Side-chain swaps in a minibinder against FtsQ/DivIB

The target is the cell division protein FtsQ/DivIB C-terminal domain-containing protein from Psychrobacter sp. KH172YL61.

Target sequence: MQALRDITTSLAWVDQVSISRDWQRGIVVTALPKQAVANFGTERLVDAKGSVFVPADSSDLTQERFATLQGEMAQAPVIMQQMQQVNDWYAPLDMQVEDIILSPRMTWLIRFDNGLRVIVDNENTAQKLLNLSQLLGNQLSGRRDEMQSVDLRYKNGFTIAWDMSAPPVDEPK

Starting binder sequence: MSERDIEMFMEYMRYIGYPIIRKMPGFDLDDEEDMRKLYDEFTFTFNVFLGDADDPEDREVFERLWEEFKRYVRELLAN

Backbone model:
């Protein structure tokens, strides 16, 4: 029984396993699929628990509607938790994570769907990201579209790179 | 920086290269402004992910990876 559960749970696409006995058919194994909520890199998917897996069909490897997590696979649960927390804090601003990376240098790079990029180190990261969300909702609320990136890798402050360009010219003529 | 770190960085850059291009209809690597935008994005991410593009120790790696990424973008645009 335990060996069957272990083998079936080790399959990349399986989330849960139920094993039961049927007096007519013997041992019945029921497996529930994992539910992807984001991309992990270019060739993998990840569920809400941070479990990384390869999809059964290669046409599903990268889905444009999903946010993308990137980093070491062992860190996927931490990265997923960070993205979920950031999405909760930034939802009132109508901002959602499009990409979130934990780099080998333990630096977070977060890109929002409005184009804003946030760099933050691994020191007091959650508080820094929460504080930024409040700043964007209050003191910077009228200037969000002018910001290119925010660097939070400072103990006592941050830097903003401003978008000095005119509105992007994205219409071909 | 390790070869595995480089592979992760290039995987990420290849992944976002397509969204960058789709947000810029008519993107052309021979256009000076389009090339500048792509270079700035590549440099920014390299500096966060791997090293420092202005550091002589990292510059050779940076230039090699930038040329690899431009080849990828050209291949992507040819489709």

All structures here were computed, and the binding outcomes are predictions drawn from them, not measurements.

Trial 1, E11M+N47D, weakened predicted binding relative to the starting design, which remained the reference. On the binder's first helix, Glu11 had hydrogen-bonded to target Thr42, including its backbone, while Asn47 on the binder's second helix had no lasting partner. Methionine cannot replace those polar bonds, but the variant could not be placed reliably, so the cause is uncertain.

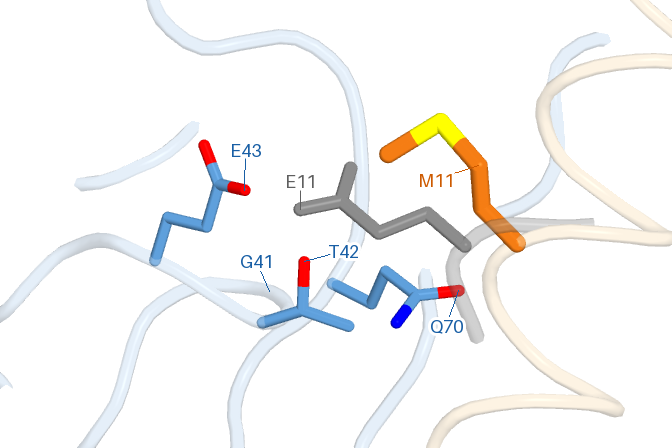
E11M near target Gly41, Thr42, Glu43 and Gln70, with the old side chain gray, the new one orange and target residues blue. In every panel, a dashed line is a polar contact in that particular model; a bond that most other predictions lack is treated as absent in the text.

In trial 2, P19F+L50F improved the modelled interface. Binder Pro19 had made no steady contact, whereas Phe19 reached from the first helix to target Glu98 and Arg111, whose long side chains offer a ring some surface. On the second helix, Leu50 had only grazed target Arg105, and Phe50 formed a backbone hydrogen bond with it. Binder Tyr12 also gained a backbone hydrogen bond to target Gln70, and binder Val48 settled against target Leu109. Either swap could have been responsible, and both entered the reference.

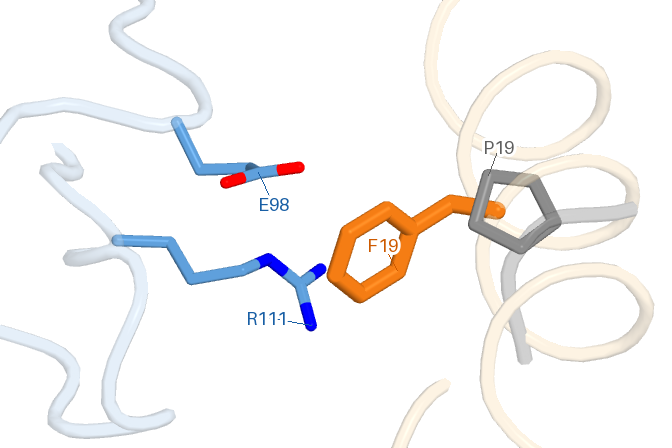
P19F beside target Glu98 and Arg111.

Trial 3, F50Y, was predicted to destabilize the complex and was dropped. Tyrosine kept the backbone bond to target Arg105, but the newly gained contacts of binder Tyr12 and Val48 disappeared. The added hydroxyl may have shifted how the binder sat.

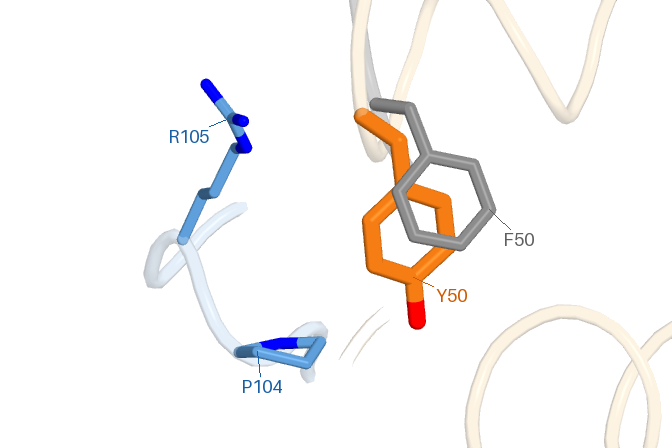
F50Y beside target Pro104 and Arg105.

With E11H+E41Q in trial 4, predicted binding was far weaker, and the reference stood. Binder Glu11 had bonded to the backbone of target Thr42, and Glu41, on the binder's second helix, had formed a salt bridge with target Arg117. Removing both carboxylates plausibly loosened both helices, though there was no trustworthy model of the complex to check this against.

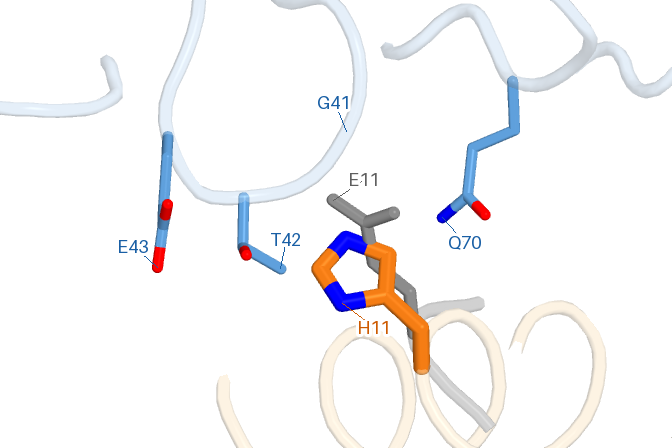
E11H near target Gly41, Thr42, Glu43 and Gln70.

Trial 5, M8K+Y18F, was predicted to be deleterious and was not kept. On the first helix, binder Met8 had lain against target Gly71, Glu72 and Pro104, of which lysine retained only the proline. Binder Phe18 rested on target Thr62, which the tyrosine had merely brushed, but binder Tyr12 lost its packing against target Asp99. Uncharged methionine may fit its patch better, although neither swap was tested alone.

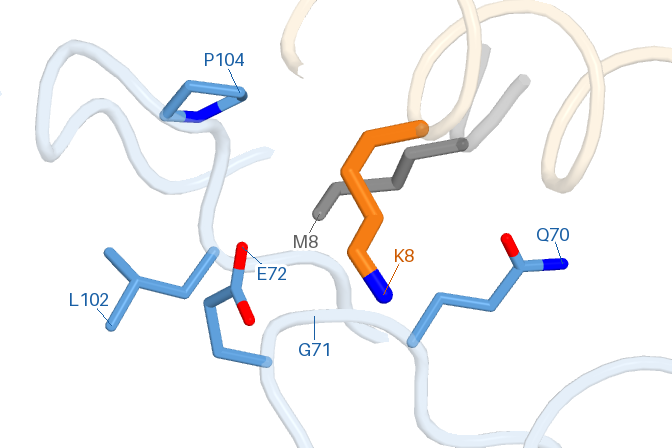
M8K among target Gln70, Gly71, Glu72, Leu102 and Pro104.

I16L, in trial 6, was predicted to be neutral, so the reference kept isoleucine. Both isomers only skimmed target Asp99 and Arg111 from the first helix, so moving the branch point probably had little to act on.

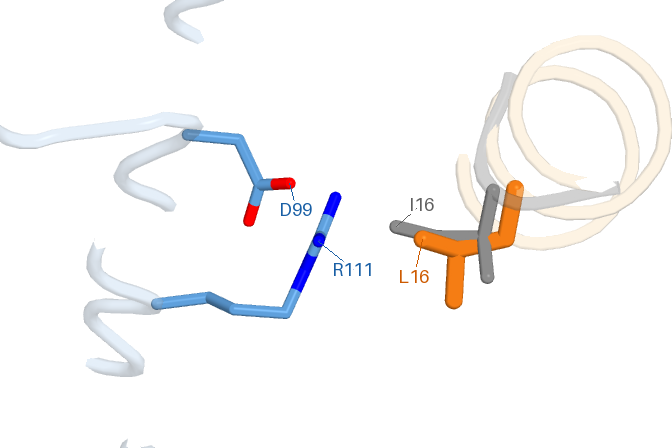
I16L near target Asp99 and Arg111.

Trial 7, Y12F+F19M, left predicted binding about the same, and neither swap was adopted. Binder Phe12 still lay against target Gln70, Ile101 and Leu109, but lacked the tyrosine's packing against target Asp99 and its backbone bond to Gln70. Binder Met19 scarcely reached target Glu98 and no longer met Arg111. That these losses were tolerated suggests the ring at binder position 12 mattered more than its hydroxyl.

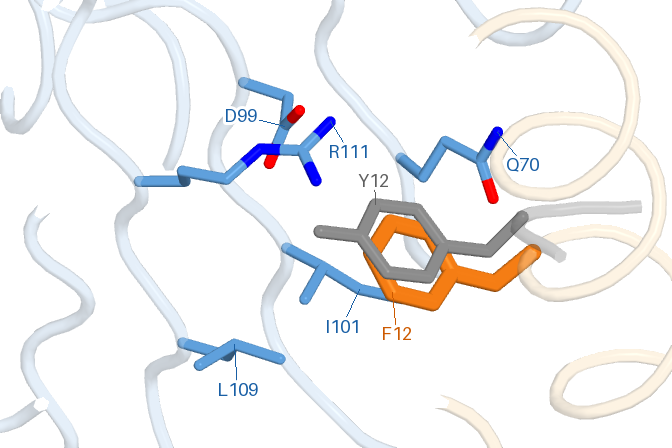
Y12F among target Gln70, Asp99, Ile101, Leu109 and Arg111.

In trial 8, D5E was predicted to stabilize the complex. Early in the first helix, binder Asp5 had rested against target Pro104. Glu5 kept that contact and also reached target Arg105, packing against it and forming a salt bridge. The charge was unchanged, so the extra methylene probably brought the carboxylate within range. The swap joined the reference.

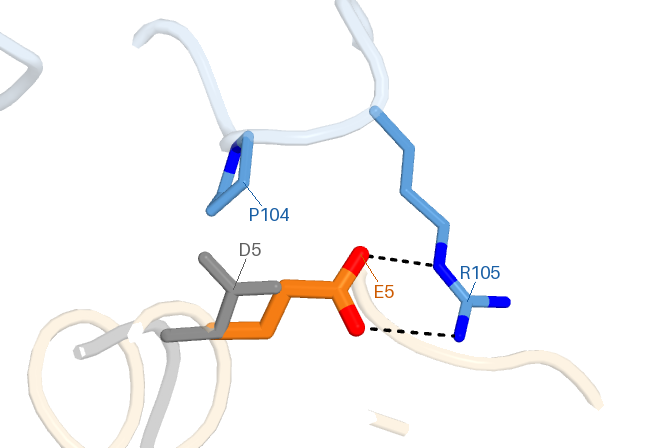
D5E beside target Pro104 and Arg105.

The modelled interface deteriorated with E5R+F44D in trial 9, and the pair was discarded. Binder Arg5 still touched target Pro104 but could not pair with the like-charged Arg105. On the second helix, binder Phe44 had covered target Leu109, Arg117, Ile119 and Ser149, whereas aspartate offered only a salt bridge to Arg117. New salt bridges from binder Lys23 and Glu41 to target Glu98 and Arg111, respectively, did not compensate. The charge reversal, the acid beside a hydrophobic patch, or both could explain the loss.

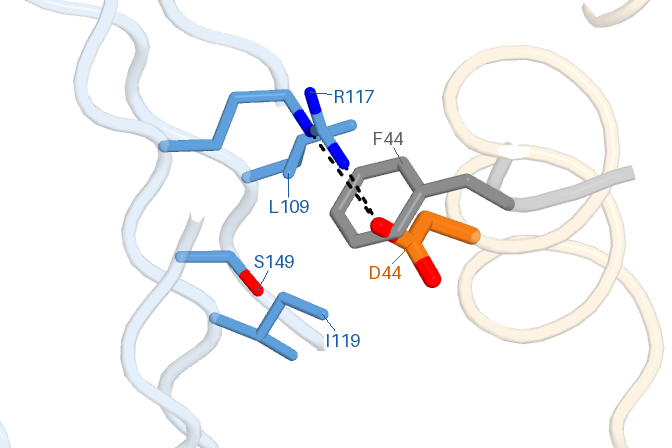
F44D facing target Leu109, Arg117, Ile119 and Ser149.

Trial 10, D40E, made no appreciable difference to predicted binding, and the reference stayed. Neither acid at this second-helix position held a steady contact with the target, so here the extra length apparently bought nothing.

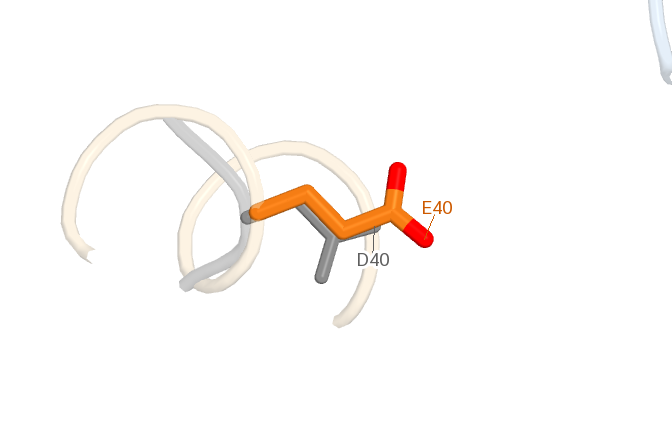
D40E, with no target residue close enough to be drawn.

Trial 11, M8R+Y15L, was predicted to be strongly deleterious and was rejected. Binder Arg8 traded methionine's packing for a backbone hydrogen bond to target Gln70 and a salt bridge with target Glu72. Further along the first helix, Leu15 touched target Thr42 and Thr68 but lost the tyrosine's packing and hydrogen bond with target Asp99. Binder Tyr12 let go of Asp99 too. Losing both tyrosines' hold on that acid is a plausible cause, though the arginine may share the blame.

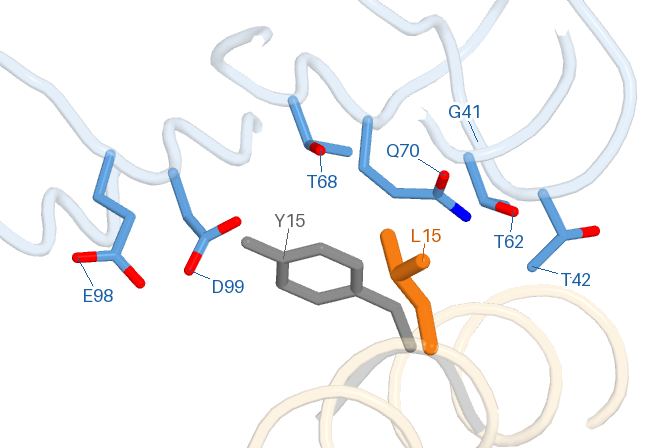
Y15L with nearby target residues, including Thr42, Thr68 and Asp99.

With F44V+F46R in trial 12, predicted binding was stronger, and both swaps passed into the reference. Binder Val44 kept only target Ile119 of the phenylalanine's partners, and binder position 46 had no steady contact before or after. Elsewhere, binder Asp40 gained a salt bridge to target Arg117 and binder Lys23 one to target Glu64, while binder Phe19 left target Glu98 and Arg111. A smaller hydrophobic residue may have let the helices resettle, but the local contacts alone do not explain the gain.

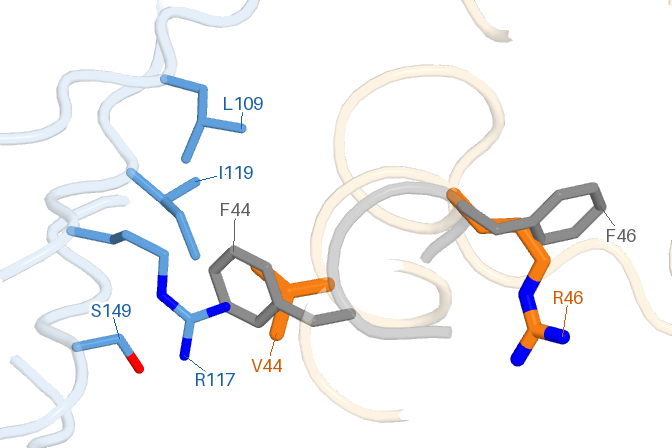
F44V+F46R, with target Leu109, Arg117, Ile119 and Ser149.

Trial 13, P25A+D31F, was predicted to destabilize the complex severely and went no further. Both positions lay in a binder loop without steady target contacts, and the variant had no dependable docked arrangement. Proline restricts the backbone and aspartate favors solvent, so the swaps may have disturbed the loop that positions the helices.

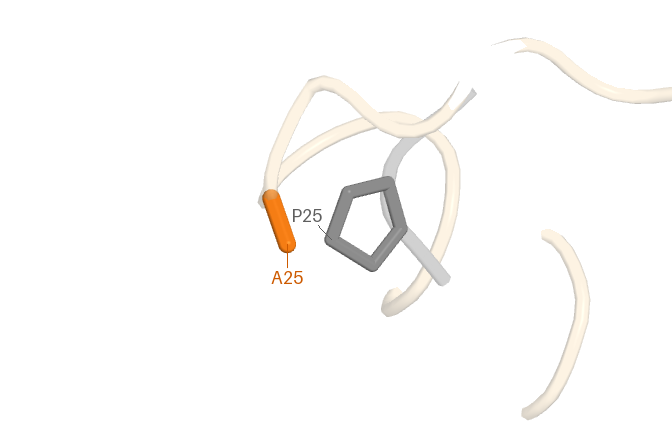
P25A, with the variant laid onto the earlier design's pose and no target residue close enough to be drawn.

In trial 14, I16L+D40E weakened predicted binding, leaving the reference unchanged. Binder Leu16 made only glancing contacts, while binder Glu40 kept the bridge to target Arg117 and added a hydrogen bond to target Gln148. Binder Lys23, however, lost its hold on target Glu64. Each swap had been neutral in an earlier reference, so length at position 40 may have begun to matter once it engaged the target.

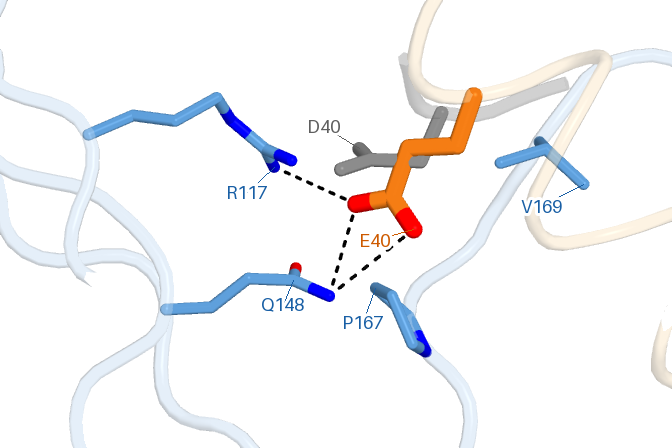
D40E near target Arg117, Gln148, Pro167 and Val169.

Trial 15 combined D40E+V61R, and the modelled interface deteriorated, so neither was kept. Binder Glu40 bonded to target Gln148, this time without the Arg117 bridge, and binder Lys23 again parted from target Glu64. Position 61, on the binder's third helix, had no steady contact as either residue. The repeated pattern points toward D40E, without isolating it.

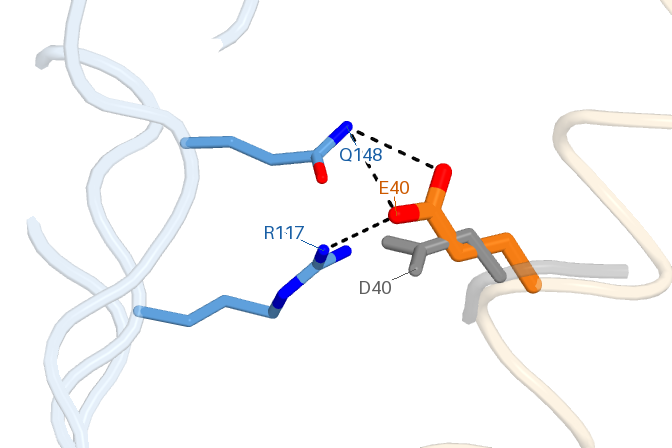
D40E beside target Arg117 and Gln148.

F19E, in trial 16, was predicted to be neutral and was not adopted. Binder Phe19 had by now come to rest on target Thr62 and Glu64. Glutamate gave up that packing and sat near the like-charged target Glu98. Binder Lys23 switched its salt bridge from target Glu64 to Glu98, and binder Val44 met target Arg117, perhaps offsetting the cost.

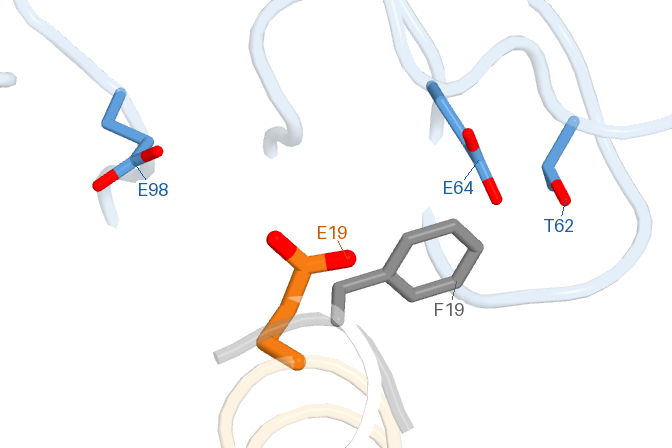
F19E near target Thr62, Glu64 and Glu98.

The best design was the reference from trial 12, carrying D5E+P19F+F44V+F46R+L50F, and its predicted binding was far stronger than the starting design's.

Final binder sequence: MSEREIEMFMEYMRYIGYFIIRKMPGFDLDDEEDMRKLYDEFTVTRNVFFGDADDPEDREVFERLWEEFKRYVRELLAN

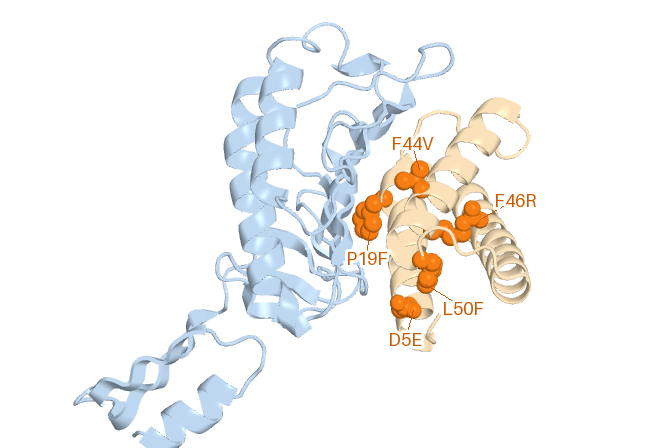
The whole final complex, with the target pale blue, the binder pale orange and side chains that differ from the start as orange spheres.

For this target, the predictions favor two helices presenting a hydrophobic center edged with salt bridges. On the binder's first helix, they favor Met8 against target Gly71, Glu72 and Pro104, an aromatic ring at position 12 over target Ile101 and Leu109, and Tyr15 bonding to target Asp99. On the second, binder Val44, Val48 and Phe49 together cover target Ile101, Leu109 and Ile119, and phenylalanine is preferred to tyrosine at position 50. Around that center, binder Glu5, Asp40 and Glu41 meet the target's Arg105, Arg111 and Arg117, while binder Arg4, Arg22 and Lys23 meet its Glu64 and Glu72. Reach appears to count as well as charge, with glutamate favored at binder position 5 and probably aspartate at 40, whereas position 19 is tolerant.

The other warnings come from paired swaps and are less certain. The predictions disfavor replacing binder Glu11, Tyr15 or Glu41, putting a positive charge at position 5 or 8 or an acid at 44, and altering the loop's Pro25 and Asp31.